The target is a carboxypeptidase regulatory-like domain-containing protein from Lysobacter.

Target sequence: MKRSIFAVAAFSLLAFSAQAQQSAGNLMGYNKPGDTVEVSGVGTGYHREITVEAETGKWMIRQVPIGTYHIVVKHADGTADAPKGIAVKAGTTARIK

Starting nanobody, numbered sequentially rather than by an antibody scheme: QVQLQESGGGLVQPGGSLRLSCAASGRTEGILYISWFRQAPGKEREFVAVADWRGGSAFYADSVQGRFTVSRDDAKNTVYLQMNSLKPEDTAVYYCAILSLNSGGGFHPYWGQGTQVTVSA

Predicted complex (target, then binder):
Amino acid sequence: MKRSIFAVAAFSLLAFSAQAQQSAGNLMGYNKPGDTVEVSGVGTGYHREITVEAETGKWMIRQVPIGTYHIVVKHADGTADAPKGIAVKAGTTARIK
Amino acid sequence: QVQLQESGGGLVQPGGSLRLSCAASGRTEGILYISWFRQAPGKEREFVAVADWRGGSAFYADSVQGRFTVSRDDAKNTVYLQMNSLKPEDTAVYYCAILSLNSGGGFHPYWGQGTQVTVSA
């Protein structure tokens, strides 16, 4: 019974690089499943819409550039919450109430 | 830095209509949303409607959906609130407001002076 142990490790000499995003943070909140959360950056052209999918109502947007944002939560029936504003700081998670 | 002026309020019978105007002046280039709020005597201000400043969709509080409509005249920097099928419960001072930035990174709504709407037989 033979056992040939050839550990052929194809070593890719990849430089380890830490891709730390220091100019961004996260946004999060809790809303009804099916709500649309519209996020608009002041003076930056940043714009994103997400649909709240989780049954808990939790949502998160990662890698949001630092800055100031308007948040509009829209309901499927054509109603909305009052618009809110929030600042995103580097390396933080900003929670919408 | 931004001035808002509401107009078009008045006395109207139940089932009647009014159109409110909100004229914006001053430094308007930072406005993303314009909103309508109202305050009845002895009550807190309540949200009525929100619209994109540059056009697009308008969204409403449950209590006014289907009866109130927002429109805009971008050339005049003016937003309108068309109020139909008015009820006594709609009696309030109506304010327009914007969500805008200040130098501290926080938000302060800018309010107009308000316009009185009275719905009474």
């Amino acid at each position: 019974m033979k056992r040939s142990i050839f550990a052929v490790a194809a070593f890719s000499l990849l430089a380890f690089s830490a891709q730390a995003q220091q100019s961004a943070g996260n946004l999060m909140g809790y809303n009804k499943p099916g709500d649309t959360v519209e996020v608009s950056g002041v003076g930056t052209g940043y714009h994103r819409e997400i649909t709240v999918e989780a049954e808990t109502g939790k949502w998160m947007i990662r890698q949001v550039p630092i800055g100031t944002y308007h948040i509009v939560v829209k309901h499927a029936d054509g109603t909305a919450d009052a618009p809110k504003g929030i600042a995103v700081k580097a390396g933080t998670t900003a929670r919408i109430k | 830095q931004v001035q808002l002026q509401e107009s078009g309020g008045g006395l109207v019978q139940p089932g009647g209509s009014l159109r409110l105007s909100c004229a914006a002046s001053g430094r308007t280039e930072g406005i993303l949303y314009i909103s309508w709020f109202r305050q009845a005597p002895g009550k807190e201000r309540e949200f009525v409607a929100v619209a994109d400043w540059r056009g697009g969709s308008a969204f409403y509080a449950d209590s006014v959906q289907g009866r109130f409509t927002v429109s805009r005249d971008d050339a005049k920097n003016t937003v309108y609130l068309q109020m139909n099928s008015l009820k006594p419960e709609d009696t309030a001072v109506y304010y327009c407001a914007i969500l805008s930035l200040n130098s501290g990174g926080g938000f302060h709504p800018y309010w107009g002076q308000g316009t009185q709407v009275t719905v009474s037989a």

Every structure and effect described here is a computer prediction, and no binding has been measured.

## Variant 1: positions 33 and 101

With Y to A at position 33 and L to F at position 101 in place, the binder is predicted to underperform the starting design, which remains the current lead. In that design, Y33 in the binder's CDR1 hydrogen-bonds to target S40 and rests against H70 and V72, while L101 in CDR3 meets target V42 and T68. The variant has no reliable docked position. Alanine removes both ring and hydroxyl, a plausible cost, but the bulkier residue at 101 could also contribute.

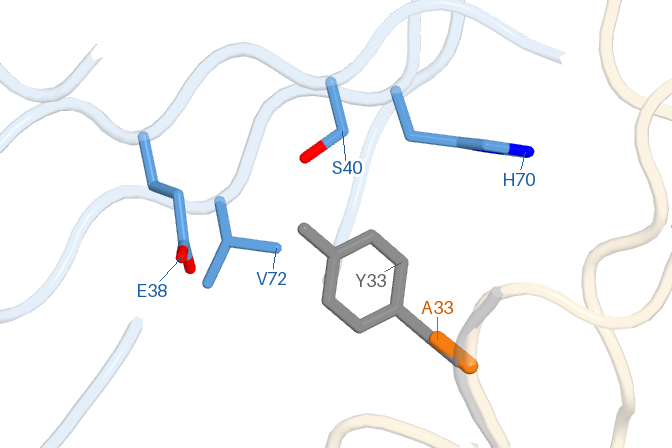
Y to A at position 33, overlaid on the earlier pose near target E38, S40, H70 and V72, with the old side chain gray, the new one orange and target residues blue. Here and below, any dashes link polar atoms that lie close in one sampled model; only those that persist from model to model count as bonds in the text.

## Variant 2: positions 50 and 52

Bearing V to L at position 50 and D to R at position 52, both in CDR2, the binder is predicted to bind more strongly. D52 puts a negative charge beside the target's negative E38, whereas R52 forms a salt bridge with it, despite lying near the target's positive K74. The longer L50 trades target P83 for V72. Binder Y33 now leans on E38, giving up its contacts with S40 and H70.

Turning repulsion into attraction is the likeliest explanation, though the two effects cannot be separated. Both replacements enter the current lead.

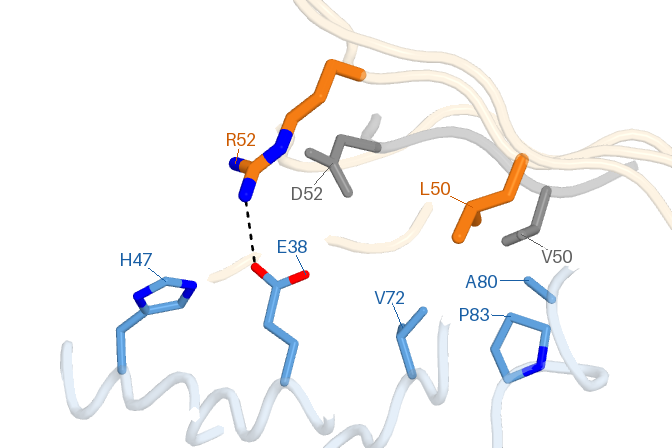
V to L at position 50 and D to R at position 52, with target E38, V72 and P83.

## Variant 3: positions 59 and 99

According to the prediction, F to E at position 59 and L to I at position 99 make the binder much worse at holding the target, and neither is kept. In the lead, the F59 ring in CDR2 lies across target K74, G78, T79 and A80, and L99 in CDR3 touches target H70. No convincing complex emerges for the variant. Glutamate might pair with K74 in principle, but it probably cannot replace a broad nonpolar face. Isoleucine also moves a branch closer to the backbone.

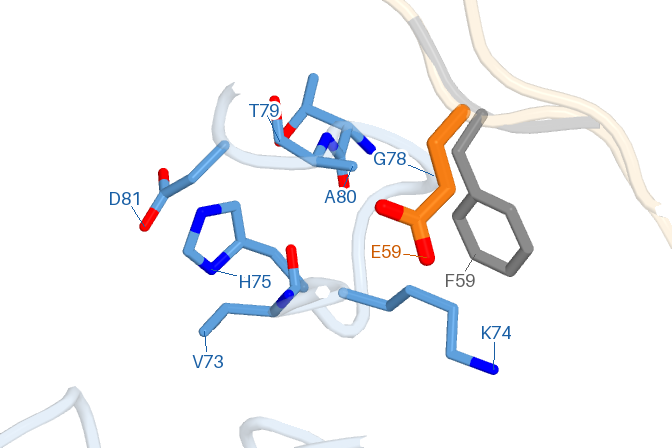
F to E at position 59, overlaid on the earlier pose near target K74, G78, T79 and A80.

## Variant 4: positions 50 and 59

Upon replacing L to I at position 50 and F to L at position 59, the complex is predicted to form less readily, so the lead stands. I50 contacts target P83 instead of V72. L59 keeps target K74 and A80 but no longer covers G78 and T79. The binder shifts, and its Y60 loses a backbone hydrogen bond to target G78. Both replacements preserve hydrophobicity, which suggests that shape matters here too.

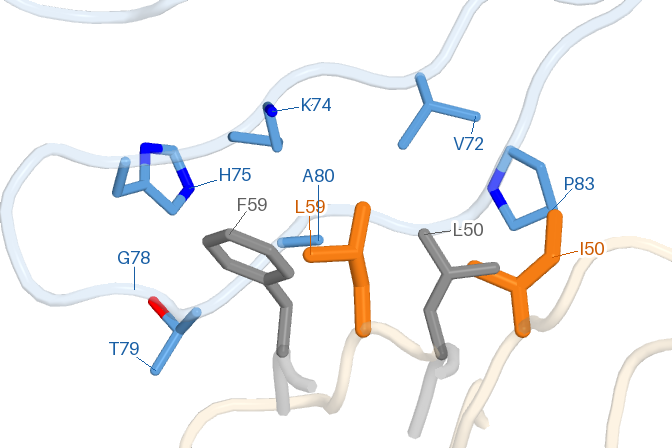
L to I at position 50 and F to L at position 59, with target V72, K74, A80 and P83.

## Variant 5: positions 59 and 100

F to Y at position 59 and S to L at position 100 are expected to weaken the complex greatly, and both are dropped. Y59 retains the ring yet contacts only target K74 and A80, losing G78 and T79. In CDR3, S100 grazes target H70, while L100 finds no consistent partner. The binder moves, and its framework F47 loses target A80. The added hydroxyl may fit poorly against this target loop, or the leucine may disturb CDR3.

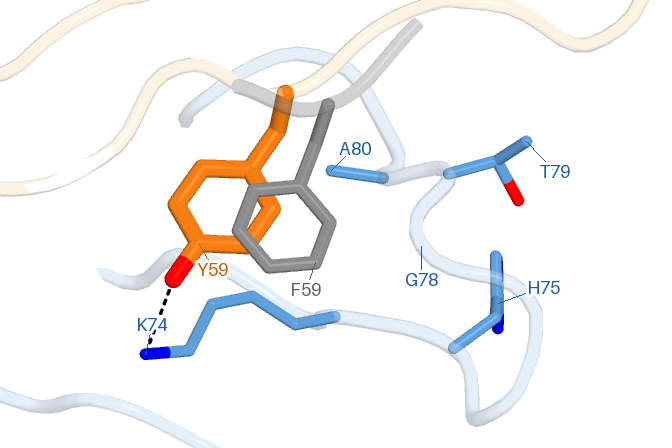
F to Y at position 59, with target K74, G78, T79 and A80.

## Variant 6: positions 59 and 103

With F to N at position 59 and S to T at position 103 in place, the binder is predicted to fall short of the current lead, which is retained. N59 still meets target K74, G78 and A80, and it adds hydrogen bonds to the backbone of G78 and T79. In CDR3, T103 only brushes target V42 and G43, as serine does. The new bonds may not repay the loss of the ring, since a polar group must shed water to make them.

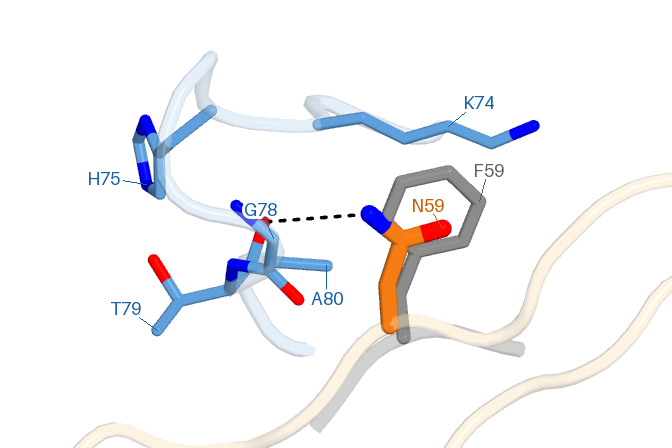
F to N at position 59, with target K74, G78, T79 and A80.

## Variant 7: positions 32 and 109

Bearing L to I at position 32 and P to Y at position 109, the binder is predicted to bind far more strongly. In CDR1, L32 only skims target E38 and S40, whereas I32 settles against S40, V42 and H70. In CDR3, P109 has no lasting contact, but Y109 hydrogen-bonds to the backbone of target P83.

The pose adjusts as well. Binder Y33 gains target H70 and P83, and framework F37 gains A82, while F47 releases A80 and P83. Two poorly used positions now engage the target, which probably explains the gain, although the share of each is unknown. This variant becomes the current lead.

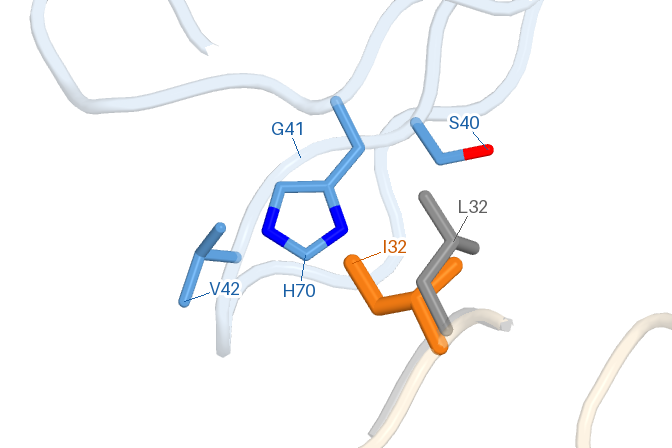
L to I at position 32, with the old binder overlaid on the new pose near target S40, V42 and H70.

## Variant 8: positions 32 and 99

According to the prediction, I to M at position 32 and L to G at position 99 make the binder much worse at holding the target, so the lead is unchanged. M32 keeps the same target partners as isoleucine: S40, V42 and H70. L99, however, lies against target H70, P83 and K84, and G99 makes only a glancing contact with H70. The contacts point toward position 99, where glycine probably leaves a gap and loosens CDR3, but methionine is not cleared.

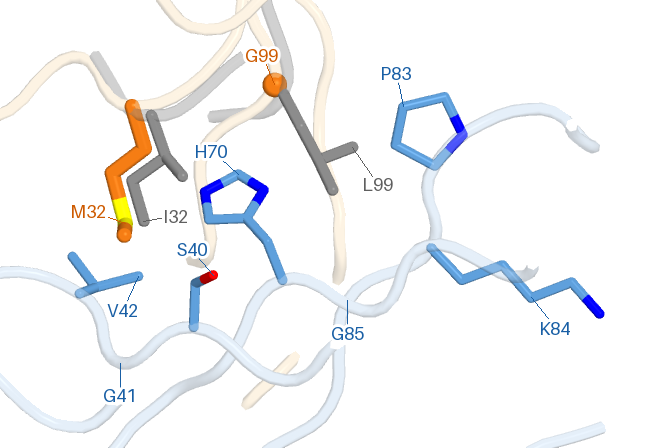
I to M at position 32 and L to G at position 99, with target S40, V42, H70, P83 and K84.

## Variant 9: positions 33 and 59

Upon replacing Y to F at position 33 and F to L at position 59, the complex is predicted to form far less readily, and neither replacement stays. In the lead, Y33 hydrogen-bonds to target E38 and sits against H70, V72 and P83. Phenylalanine lacks the hydroxyl for that bond, while leucine offers less surface to the target's K74 to A80 stretch. Either loss could matter, and no dependable pose is available to tell them apart.

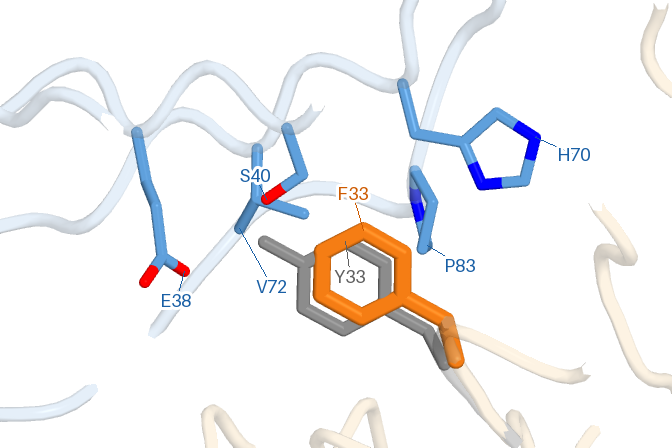
Y to F at position 33, overlaid on the earlier pose near target E38, H70, V72 and P83.

## Variant 10: positions 52 and 59

R to H at position 52 and F to E at position 59 are expected to weaken the complex severely, leaving the lead in place. R52 makes a salt bridge to target E38 and a hydrogen bond to S40. Histidine is shorter and mostly neutral, so it is unlikely to do both jobs. Glutamate again removes the ring at 59, and the variant finds no clear binding position.

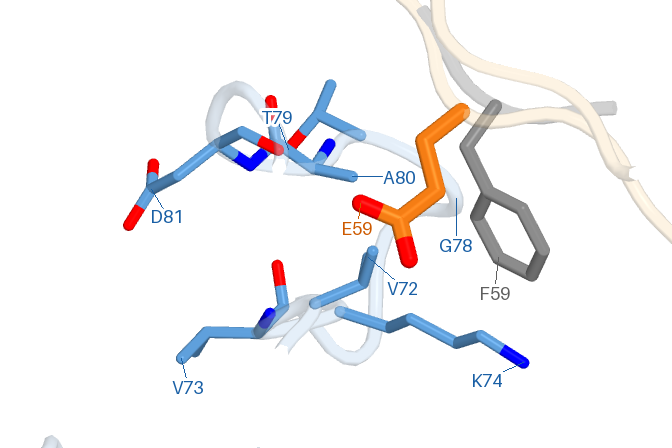
F to E at position 59, overlaid on the earlier pose near target K74, G78, T79 and A80.

## Variant 11: position 107

With F to T at position 107 in place, the binder is predicted to outperform the current lead, and the replacement is carried forward. F107 in CDR3 rests on target T68, G85 and I86. T107 instead contacts K84 and hydrogen-bonds to the backbone of G85. Nearby, binder L101 moves from target T68 to V42, and Y33 regains its hydrogen bond to S40.

This replacement comes alone, so it earns the credit. A small polar side chain seems to suit the exposed backbone of this target strand better than a large ring.

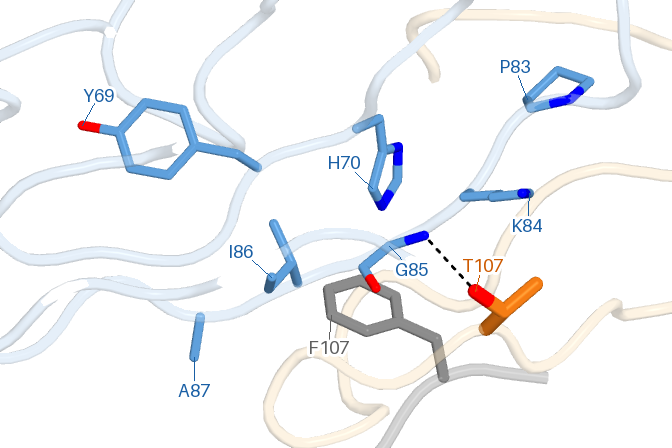
F to T at position 107, with target K84, G85 and I86.

## Variant 12: positions 35 and 105

Bearing S to W at position 35 and G to Y at position 105, the binder is predicted to bind far less strongly, and both are discarded. In the lead, S35 in CDR1 just reaches target P83, and G105 in CDR3 makes a backbone hydrogen bond with target I86. The variant cannot be placed with confidence. Tryptophan may crowd the interface, and tyrosine may disfavor the backbone shape that glycine allows.

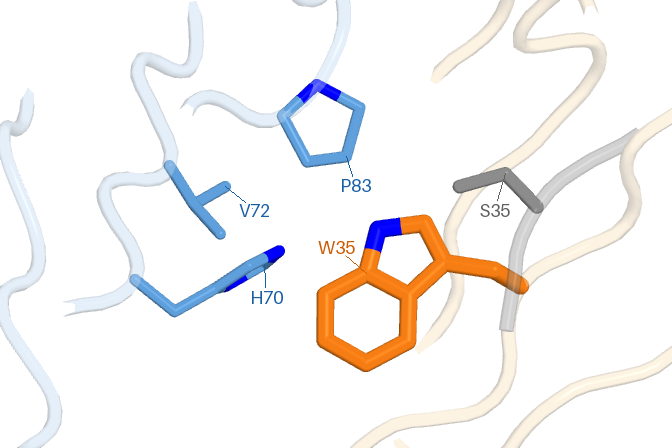
S to W at position 35, with target H70, V72 and P83.

## Variant 13: position 106

According to the prediction, G to L at position 106 makes the binder about as good at holding the target as before, so the lead keeps its glycine. Both residues at this CDR3 position make only marginal contact with target G85. There appears to be room for a side chain, but little for it to grip.

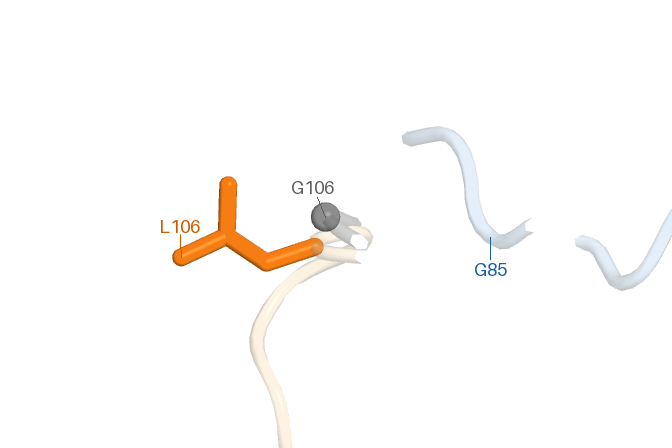
G to L at position 106, with target G85.

## Variant 14: positions 50 and 59

Upon replacing L to K at position 50 and F to I at position 59, the complex is predicted to form much less readily, and the lead stays. L50 sits against the nonpolar V72 and P83 of the target, where lysine would probably bury an unpaired charge. Isoleucine also lacks the flat face that F59 lays on target K74, G78 and A80. The model offers no trustworthy arrangement for the variant.

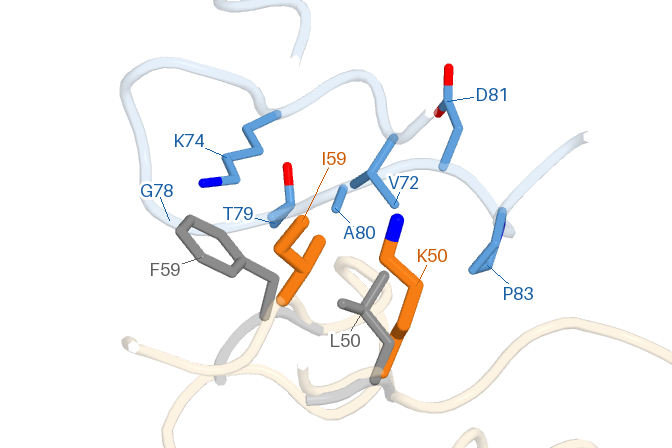
L to K at position 50 and F to I at position 59, overlaid on the earlier pose near target V72, K74, A80 and P83.

## Variant 15: positions 52 and 99

R to W at position 52 and L to I at position 99 are expected to weaken the complex sharply, and neither is adopted. Tryptophan cannot reproduce the salt bridge from R52 to target E38. Isoleucine may fit target H70, P83 and K84 less well than leucine. This is the second variant carrying I99 to lack a credible pose, though each has another plausible cause.

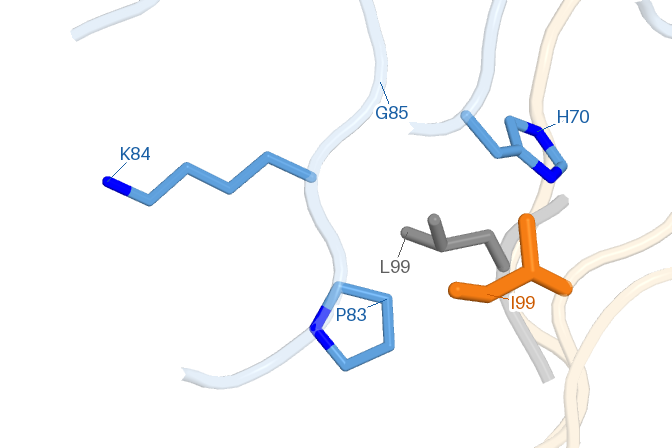
L to I at position 99, overlaid on the earlier pose near target H70, P83 and K84.

## Variant 16: positions 33 and 59

With Y to I at position 33 and F to D at position 59 in place, the binder is predicted to trail far behind the current lead, which stands. Y33 now hydrogen-bonds to both target E38 and S40 while contacting H70, V72 and P83. Isoleucine cannot make those bonds, and aspartate swaps the ring at 59 for a short, charged group. Losing both aromatic residues probably explains why no well-defined complex appears.

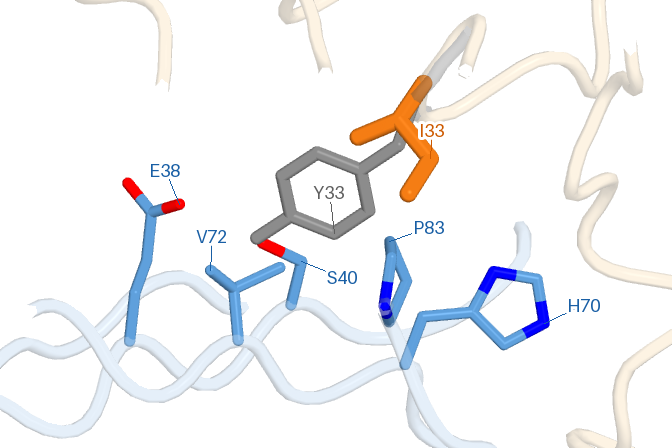
Y to I at position 33, overlaid on the earlier pose near target E38, S40, H70, V72 and P83.

## Variant 17: positions 104 and 107

Bearing G to Q at position 104 and T to Y at position 107, the binder is predicted to bind much less strongly, so both are set aside. In the lead, G104 in CDR3 lightly touches target A87, and T107 bonds to the backbone of G85. The variant's placement is uncertain. Restoring a large ring at 107 probably undoes the benefit of threonine, but that alone may not explain so large a drop, and glutamine could restrict the loop.

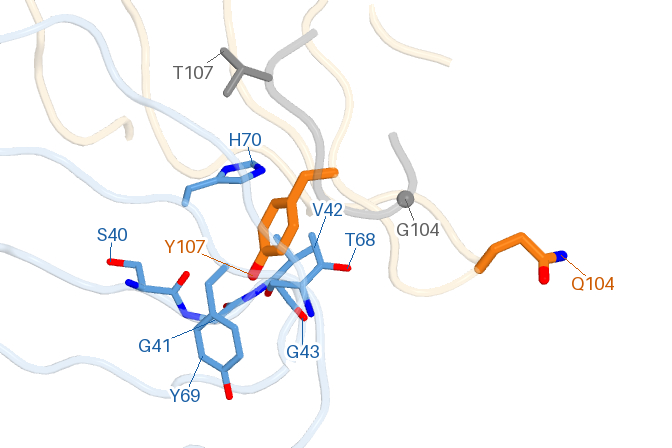
G to Q at position 104 and T to Y at position 107, overlaid on the earlier pose near target V42, T68 and H70.

## Variant 18: positions 59 and 109

According to the prediction, F to S at position 59 and Y to Q at position 109 make the binder far worse at holding the target, and neither is kept. Serine is probably too small to cover target K74, G78 and A80. Glutamine can donate a hydrogen bond, but it lacks the ring that Y109 rests on target P83. No reliable pose results.

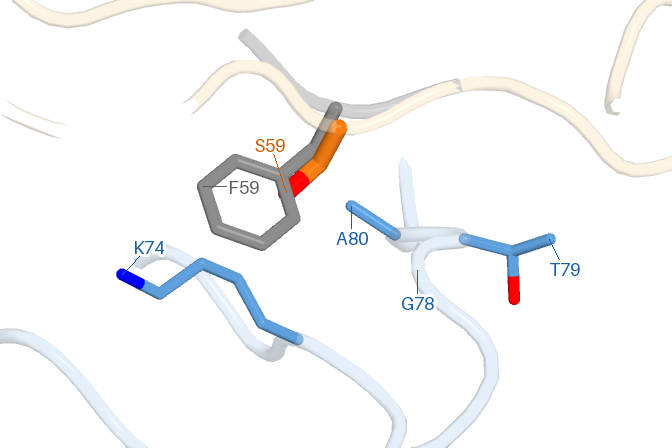
F to S at position 59, with target K74, G78, T79 and A80.

## What this target wants

The best design is variant 11, predicted to bind far better than the start. It carries L to I at position 32, V to L at 50, D to R at 52, F to T at 107 and P to Y at 109.

Final sequence: QVQLQESGGGLVQPGGSLRLSCAASGRTEGIIYISWFRQAPGKEREFVALARWRGGSAFYADSVQGRFTVSRDDAKNTVYLQMNSLKPEDTAVYYCAILSLNSGGGTHYYWGQGTQVTVSA

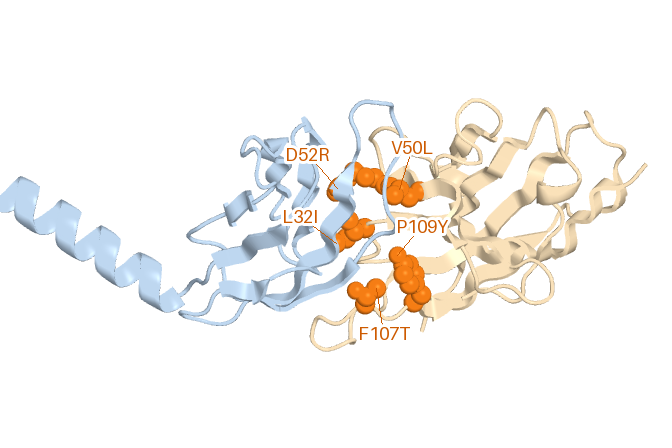
The final complex, with the target pale blue, the binder pale orange and side chains that differ from the start as orange spheres.

The predictions favor nonpolar side chains over the target's V42, H70, V72 and P83, supplied by binder I32, L50, L99 and L101. Beside them, they favor partners for target E38 and S40: a long, positive arginine at 52 and a tyrosine at 33, which offers both ring and hydroxyl.

Along the target's K74 to A80 stretch, phenylalanine at 59 is preferred. Every variant that changes it fares worse, although each also carries a second replacement. Binder F37, F47, Y60 and Q65 add framework contacts with the neighboring target loop. From target P83 to I86, the predictions favor hydrogen bonds to the backbone, made by tyrosine at 109, a small threonine at 107 and the main chain of G105.

They argue against a negative charge facing target E38 and a large ring at 107. With less certainty, they also discourage a charge at 50, shrinking or rebranching L99, and adding bulk at 35, 104 or 105.